# Side-chain replacements in a minibinder for a cyclic nucleotide-binding domain

The target is a cyclic nucleotide-binding domain-containing protein from Myxococcota.

Target sequence: METESLARSLAEQPLVAGMLDAHVEFLSGCAQNVRLSAGKFLFREGQRADNLYLIRSGKIALESHDGGRGTLVVETVGAGDALGWSTLFPPYRWGLDARVVEPALVFAIDGTCLRSKLDADHSFGYAFTRRLLNEVHSRLQRARLQTLDVYRAAP

Starting binder sequence: QSLEERRAELDRLLARFLREFPDDEDAQEFFRSFFDFLRKAARENPDMTLEDIRFFARIALEAWRLRL

All structures and changes in binding described here come from prediction, not from experiment.

## The central contacts of binder helices 2 and 3

Step 1 applies F37E+I59V to the starting binder, the initial baseline. Binder F37 lies against target F89, Y126 and T129, and binder I59 against target L133, V136 and H137. Predicted affinity is lower. E37 loses the ring's contacts and sits near target D119, while V59 no longer reaches L133. A carboxylate is probably ill suited to this largely nonpolar site beside another acid.

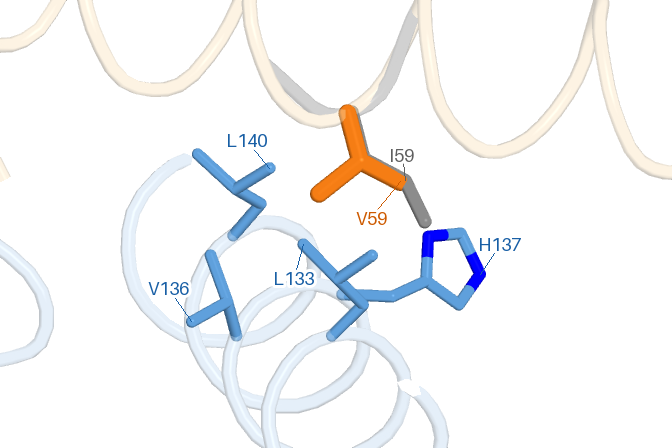
I59V near target L133, V136 and H137, with the old side chain gray, the new one orange and target residues blue. Throughout, dashed lines are the polar contacts of just the one model drawn; only those that persist from model to model count as bonds in the text.

Step 2, F55N+A63V, alters helix 3, where F55 touches target H137 and A63 touches target W85. The pair lowers predicted affinity. N55 finds no stable partner, and V63 adds target V136 as binder I59 loses it. The missing ring or crowding by valine could be responsible.

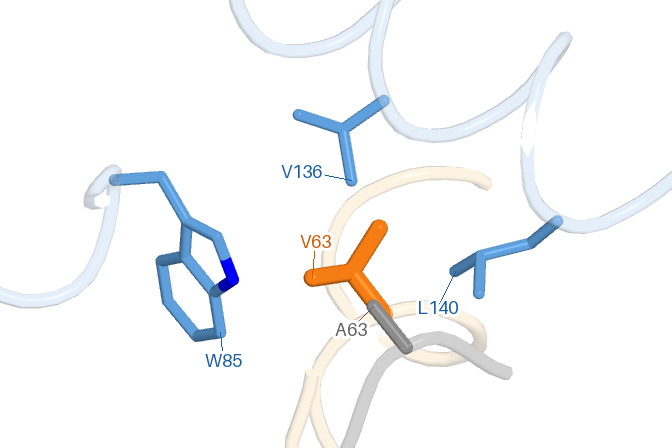
A63V with target W85, V136 and L140.

Step 3 is D26E+F37A. D26 contacts target P91 and pairs with target R93, while F37 covers target F89, Y126 and T129. Predicted affinity is much lower, and no reliable bound arrangement emerges. Removing the large ring is a plausible cause, though E26 may contribute.

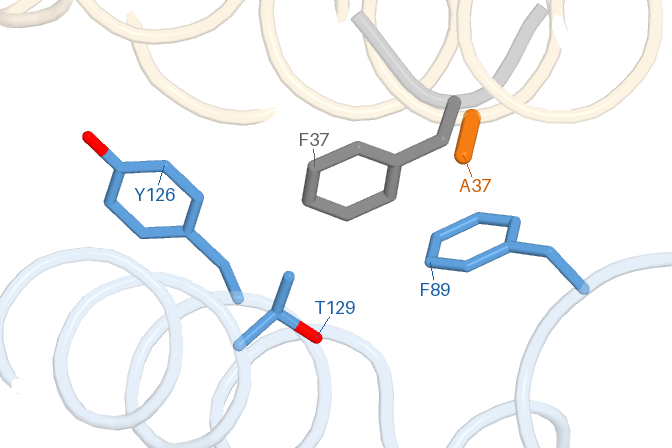
F37A with target F89, Y126 and T129.

In step 4, F34W+F56A replaces rings that meet target W85, F89 and L133 (F34) and target R130 and L133 (F56). Predicted affinity falls sharply. W34 loses W85 and A56 loses R130, suggesting that added bulk at one position cannot make up for a gap at the other.

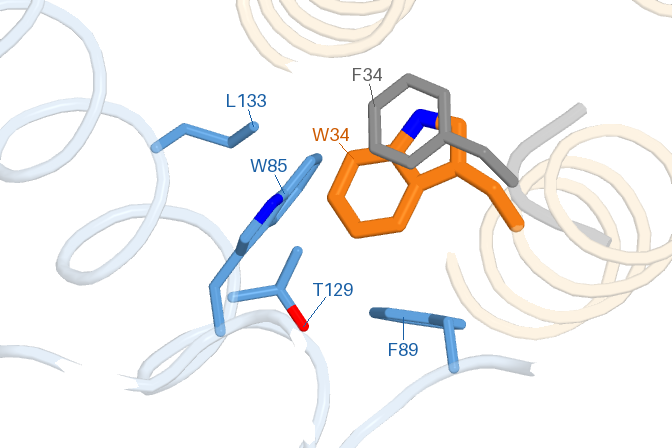
F34W with target W85, F89 and L133.

Step 5 introduces F34A+A63L. Both original residues touch target W85, and F34 also reaches target F89 and L133. The result is far lower predicted affinity, without a trustworthy model of the complex. A cavity at 34 and crowding at 63 are both possible.

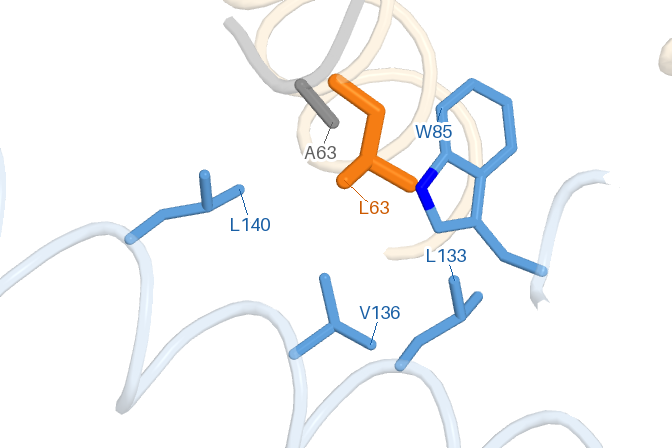
A63L with target W85, L133 and V136.

## The tail and the surface around target W85

Step 6 is F30Y+R67G. F30 rests on target W85 and F89. In the binder's tail, R67 forms salt bridges with target E45 and D66, hydrogen-bonds to target S64 and touches target G95 and L96. Predicted affinity is higher, and this design becomes the baseline. Y30 keeps its packing and adds a hydrogen bond to W85. G67 gives up the arginine's polar contacts, but the backbone of binder L68 now bonds to target S86. The hydroxyl, a more flexible tail or both may account for the gain.

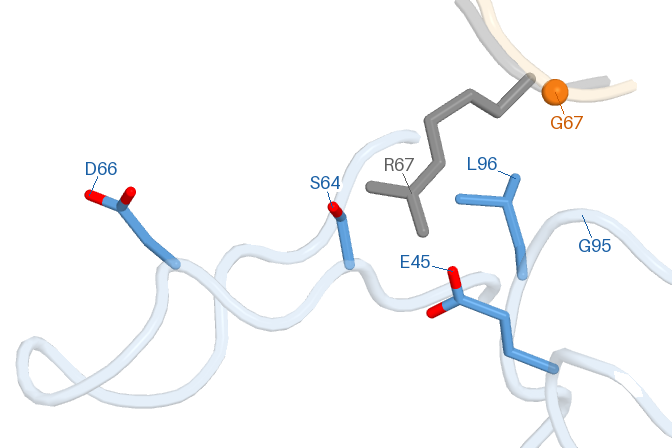
R67G with target E45, S64, D66, G95 and L96.

Step 7, F34Y+F55M, changes the ring against target W85, F89 and L133 and the ring against target H137. Predicted affinity drops steeply. Y34 keeps the same partners, whereas M55 has no lasting contact. Burying an unpaired hydroxyl may be costly, although the contacts alone do not explain so large a drop.

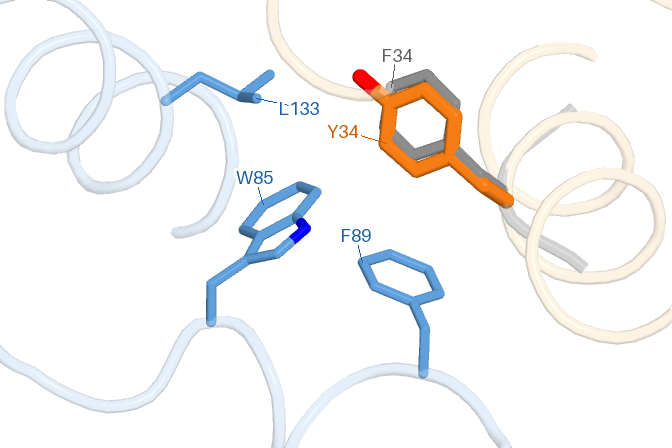
F34Y with target W85, F89 and L133.

## The flanks of the interface

In step 8, K40S+N45W, the original lysine only grazes target H122, and the loop asparagine lies on target Y126. Predicted affinity is lower. S40 loses contact, while W45 touches Y126 and also target A127. The extra aromatic surface apparently does not repay the costs of the pair.

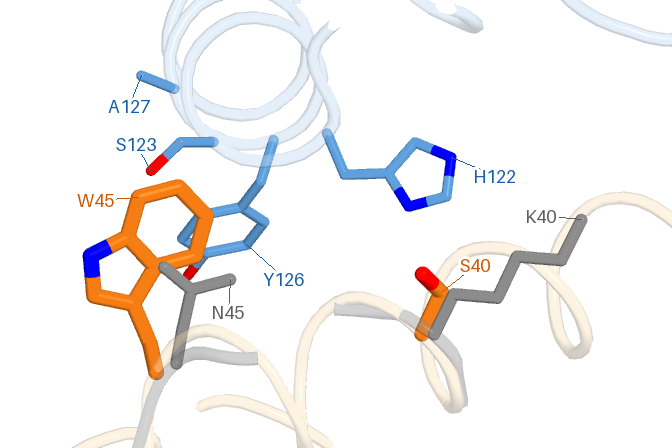
K40S+N45W with target H122, Y126 and A127.

Step 9 combines D26E+Y30K. D26 touches target P91, and Y30 sits against target W85 and F89, hydrogen-bonded to the former. Much lower predicted affinity follows. E26 pairs with target R93, and K30 bonds to the backbone of target S86 and F89 but not to W85. These new polar contacts probably cannot offset exchanging a ring for a charge among nonpolar residues.

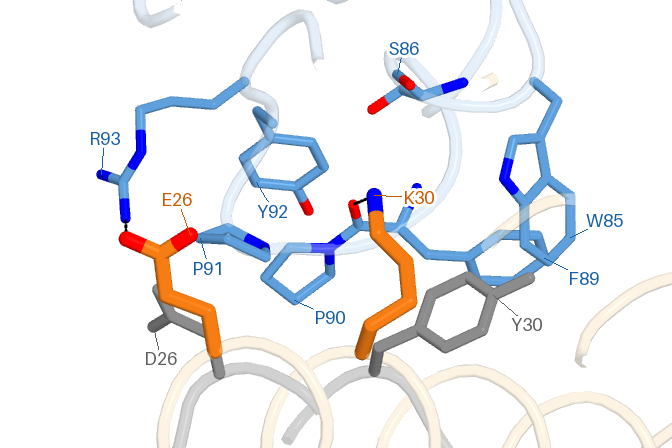
D26E+Y30K with target W85, S86, F89, P91 and R93.

Step 10 is S33A+I59V. S33 touches target P90, and I59 spans target L133, V136, H137 and L140. Predicted affinity is essentially unchanged, and the baseline stays. A33 keeps P90, and V59 loses only L140. Both trims seem tolerated, which points to F37E as the likelier liability in step 1.

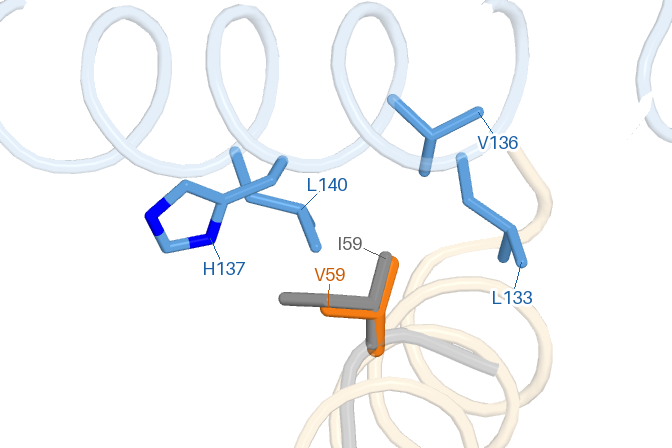
I59V with target L133, V136, H137 and L140.

## Contacts along the target helix from Y126 to L140

Step 11, F37M+L66I, replaces the ring on target F89, G125, Y126 and T129 and the leucine on target L140. Predicted affinity declines. I66 retains L140, but M37 loses G125 and Y126, perhaps because a flexible chain covers this surface less well than a ring.

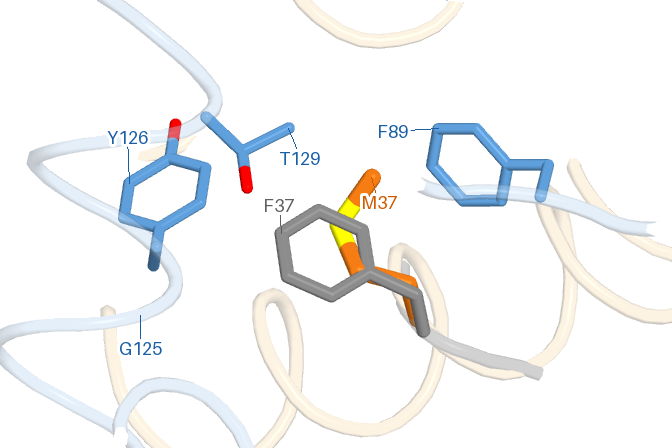
F37M with target F89, G125, Y126 and T129.

Step 12 makes A60L+L66G in helix 3. A60 is in marginal contact with target W85 and L133, and L66 leans on target L140. Predicted affinity is far lower. L60 packs against W85, but G66 leaves L140, as do binder I59 and E62. Lost hydrophobic cover, a glycine-weakened helix or crowding at 60 could each contribute.

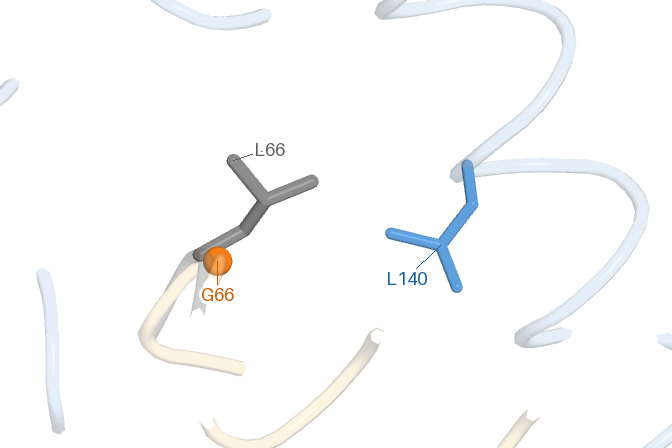
L66G with target L140.

Step 13, F37Y+L66A, again changes the residues on target F89, G125, Y126 and T129 and on target L140. The pair gives lower predicted affinity. Y37 hydrogen-bonds to the backbone of G125 and Y126, but A66 scarcely reaches L140, and binder I59 and E62 lose it again. Uncovering L140 may outweigh the new bonds.

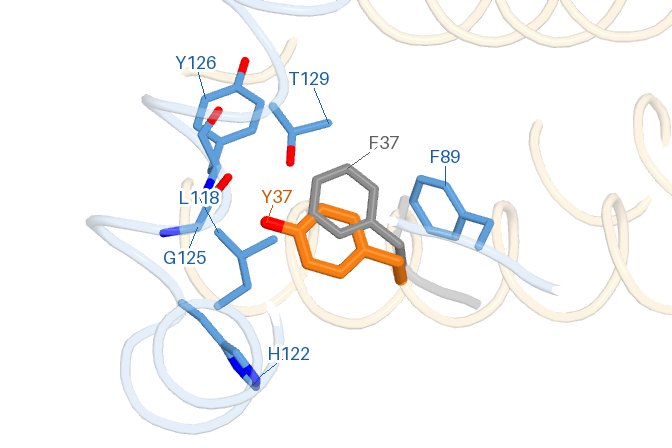
F37Y with target F89, G125, Y126 and T129.

In step 14, D26Y+F55A, the original residues touch target P91 and H137, respectively. Predicted affinity is again lower. Y26 gains no new partner, and A55 leaves H137. Every replacement of F55 loses this contact, suggesting that the ring matters, though none is tested alone.

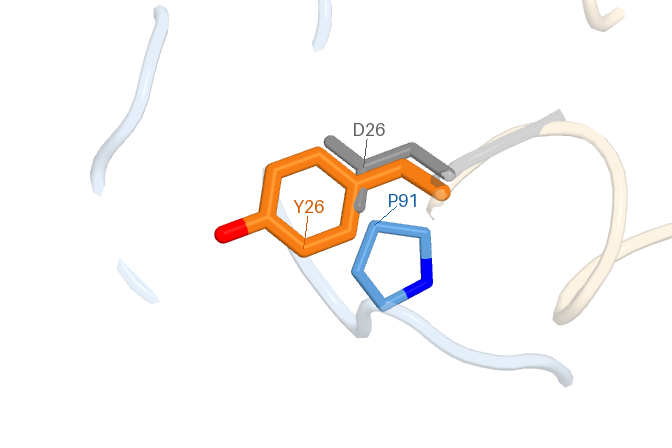
D26Y with target P91.

## The two ends of the binding surface

Step 15 is A41L+L68F. A41 touches target Y126, while the terminal L68 lies on target L140 and bonds through its backbone to target S86. Predicted affinity rises, and both replacements enter the baseline. L41 extends to target H122 and G125, F68 adds target E75, L96 and R139, and binder K40 pairs with target D119. The larger side chains probably fill spare room, although their shares cannot be separated.

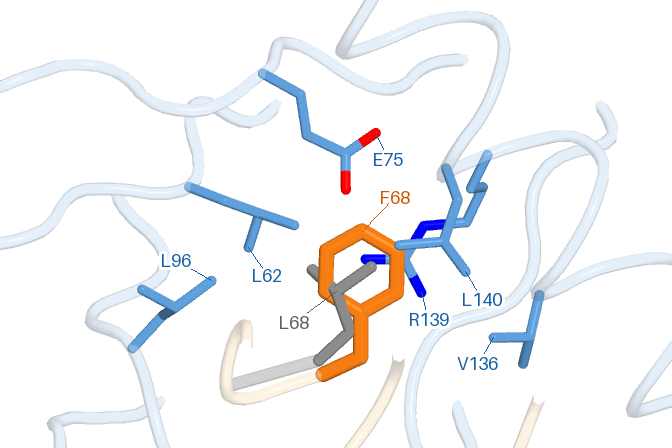
L68F with target E75, L96, R139 and L140.

## The aromatic contacts around target F89 and Y126

Step 16, F34Q+D52H, replaces the ring on target W85, F89 and L133 and an aspartate hydrogen-bonded to target Y126. Predicted affinity is lower. Q34 keeps only F89, and H52 touches Y126 and target R130 without the hydrogen bond. A polar amide likely fits this hydrophobic site poorly.

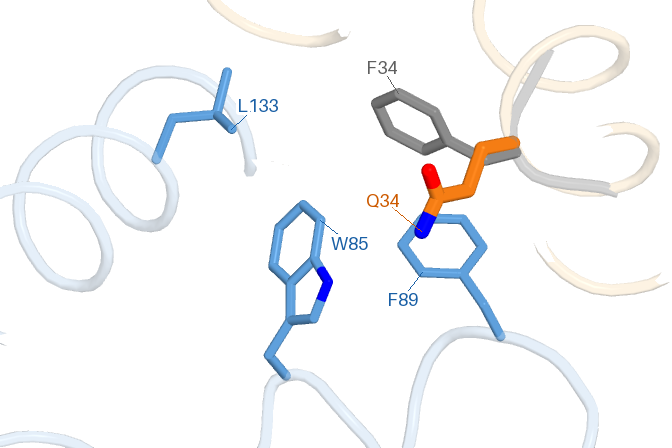
F34Q with target W85, F89 and L133.

Step 17 introduces Y30R+L41F. Y30 bonds to target W85 and touches target F89, and L41 covers target H122, G125 and Y126. There is a large fall in predicted affinity. R30 trades the W85 bond for backbone bonds to target F89 and P90, while F41 leaves H122 and G125 for target T129. As with lysine, a positive charge at 30 seems a poor substitute for a ring, and F41 may also be too bulky.

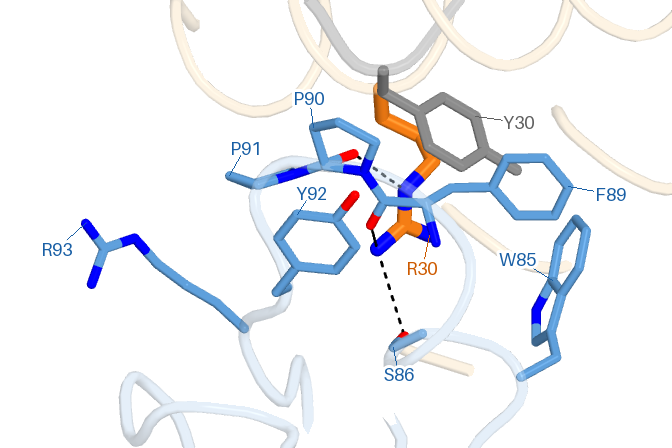
Y30R with target W85, F89, P90 and P91.

Step 18 is F56Y+R58A. F56 contacts target Y126, R130 and L133, while R58 merely brushes target H137. Predicted affinity decreases. Y56 retains only L133, A58 has no steady partner, and the salt bridge from binder K40 to target D119 disappears. The added hydroxyl may push the ring out of place.

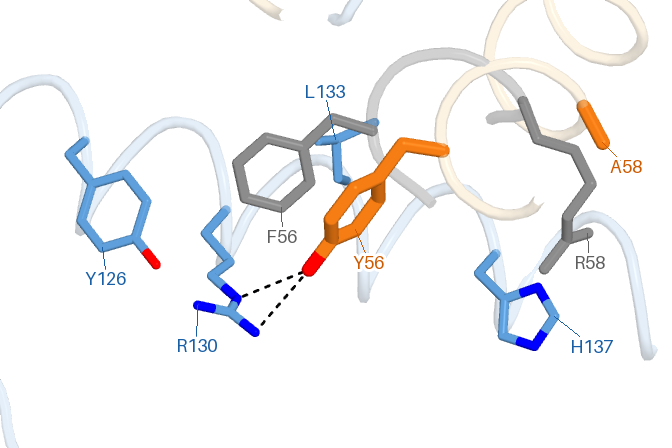
F56Y+R58A with target Y126, R130, L133 and H137.

In step 19, F37Y+M48F, F37 starts against target F89, L118, G125 and T129, and the loop residue M48 against target Y126. Predicted affinity is higher, and the pair is carried forward. Y37 hydrogen-bonds to the backbone of L118 and touches target H122. F48 stays on Y126, which gains a bond to the backbone of binder D47. The contrast with step 13 may reflect the intact L66, the new F48 or the replacements from step 15.

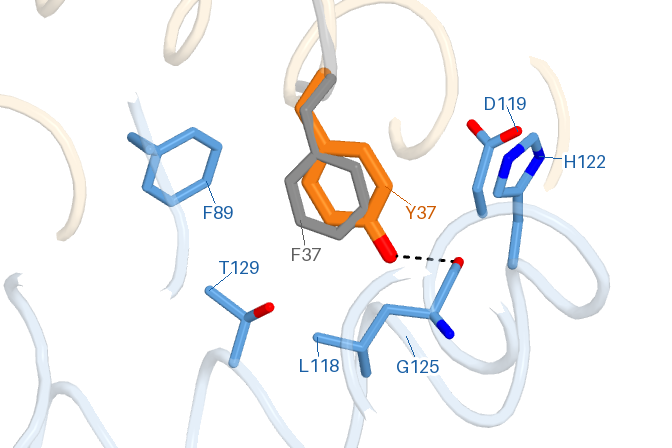
F37Y with target F89, L118, H122 and T129.

## What the target favors

The best design carries F30Y+F37Y+A41L+M48F+R67G+L68F. Its interface is confidently modelled, and its predicted affinity is much higher than that of the starting binder.

Best binder sequence: QSLEERRAELDRLLARFLREFPDDEDAQEYFRSFFDYLRKLARENPDFTLEDIRFFARIALEAWRLGF

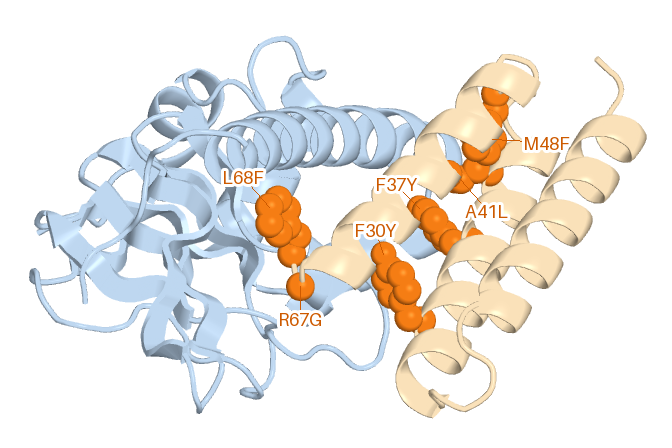
The whole final complex, with the target pale blue, the binder pale orange and changed side chains as orange spheres.

The predictions favor an aromatic surface over target W85, F89, Y126 and L133. Binder positions 34 and 56 fare best as phenylalanine. Positions 30 and 37 suit rings, with tyrosine able to bond to target W85 and the L118 backbone, respectively. L41 and F48 cover target Y126, F55 meets target H137, and L66 and F68 cover target L140 beside a flexible G67. Alanine at 33 and valine at 59 appear tolerated.

Because the replacements come in pairs, individual preferences remain inferences. The predictions disfavor charges at 30 or 37, shrinking 34, 37, 55, 56 or 66, and enlarging 34, 56, 60 or 63. New polar contacts appear most useful where the surrounding hydrophobic packing is preserved.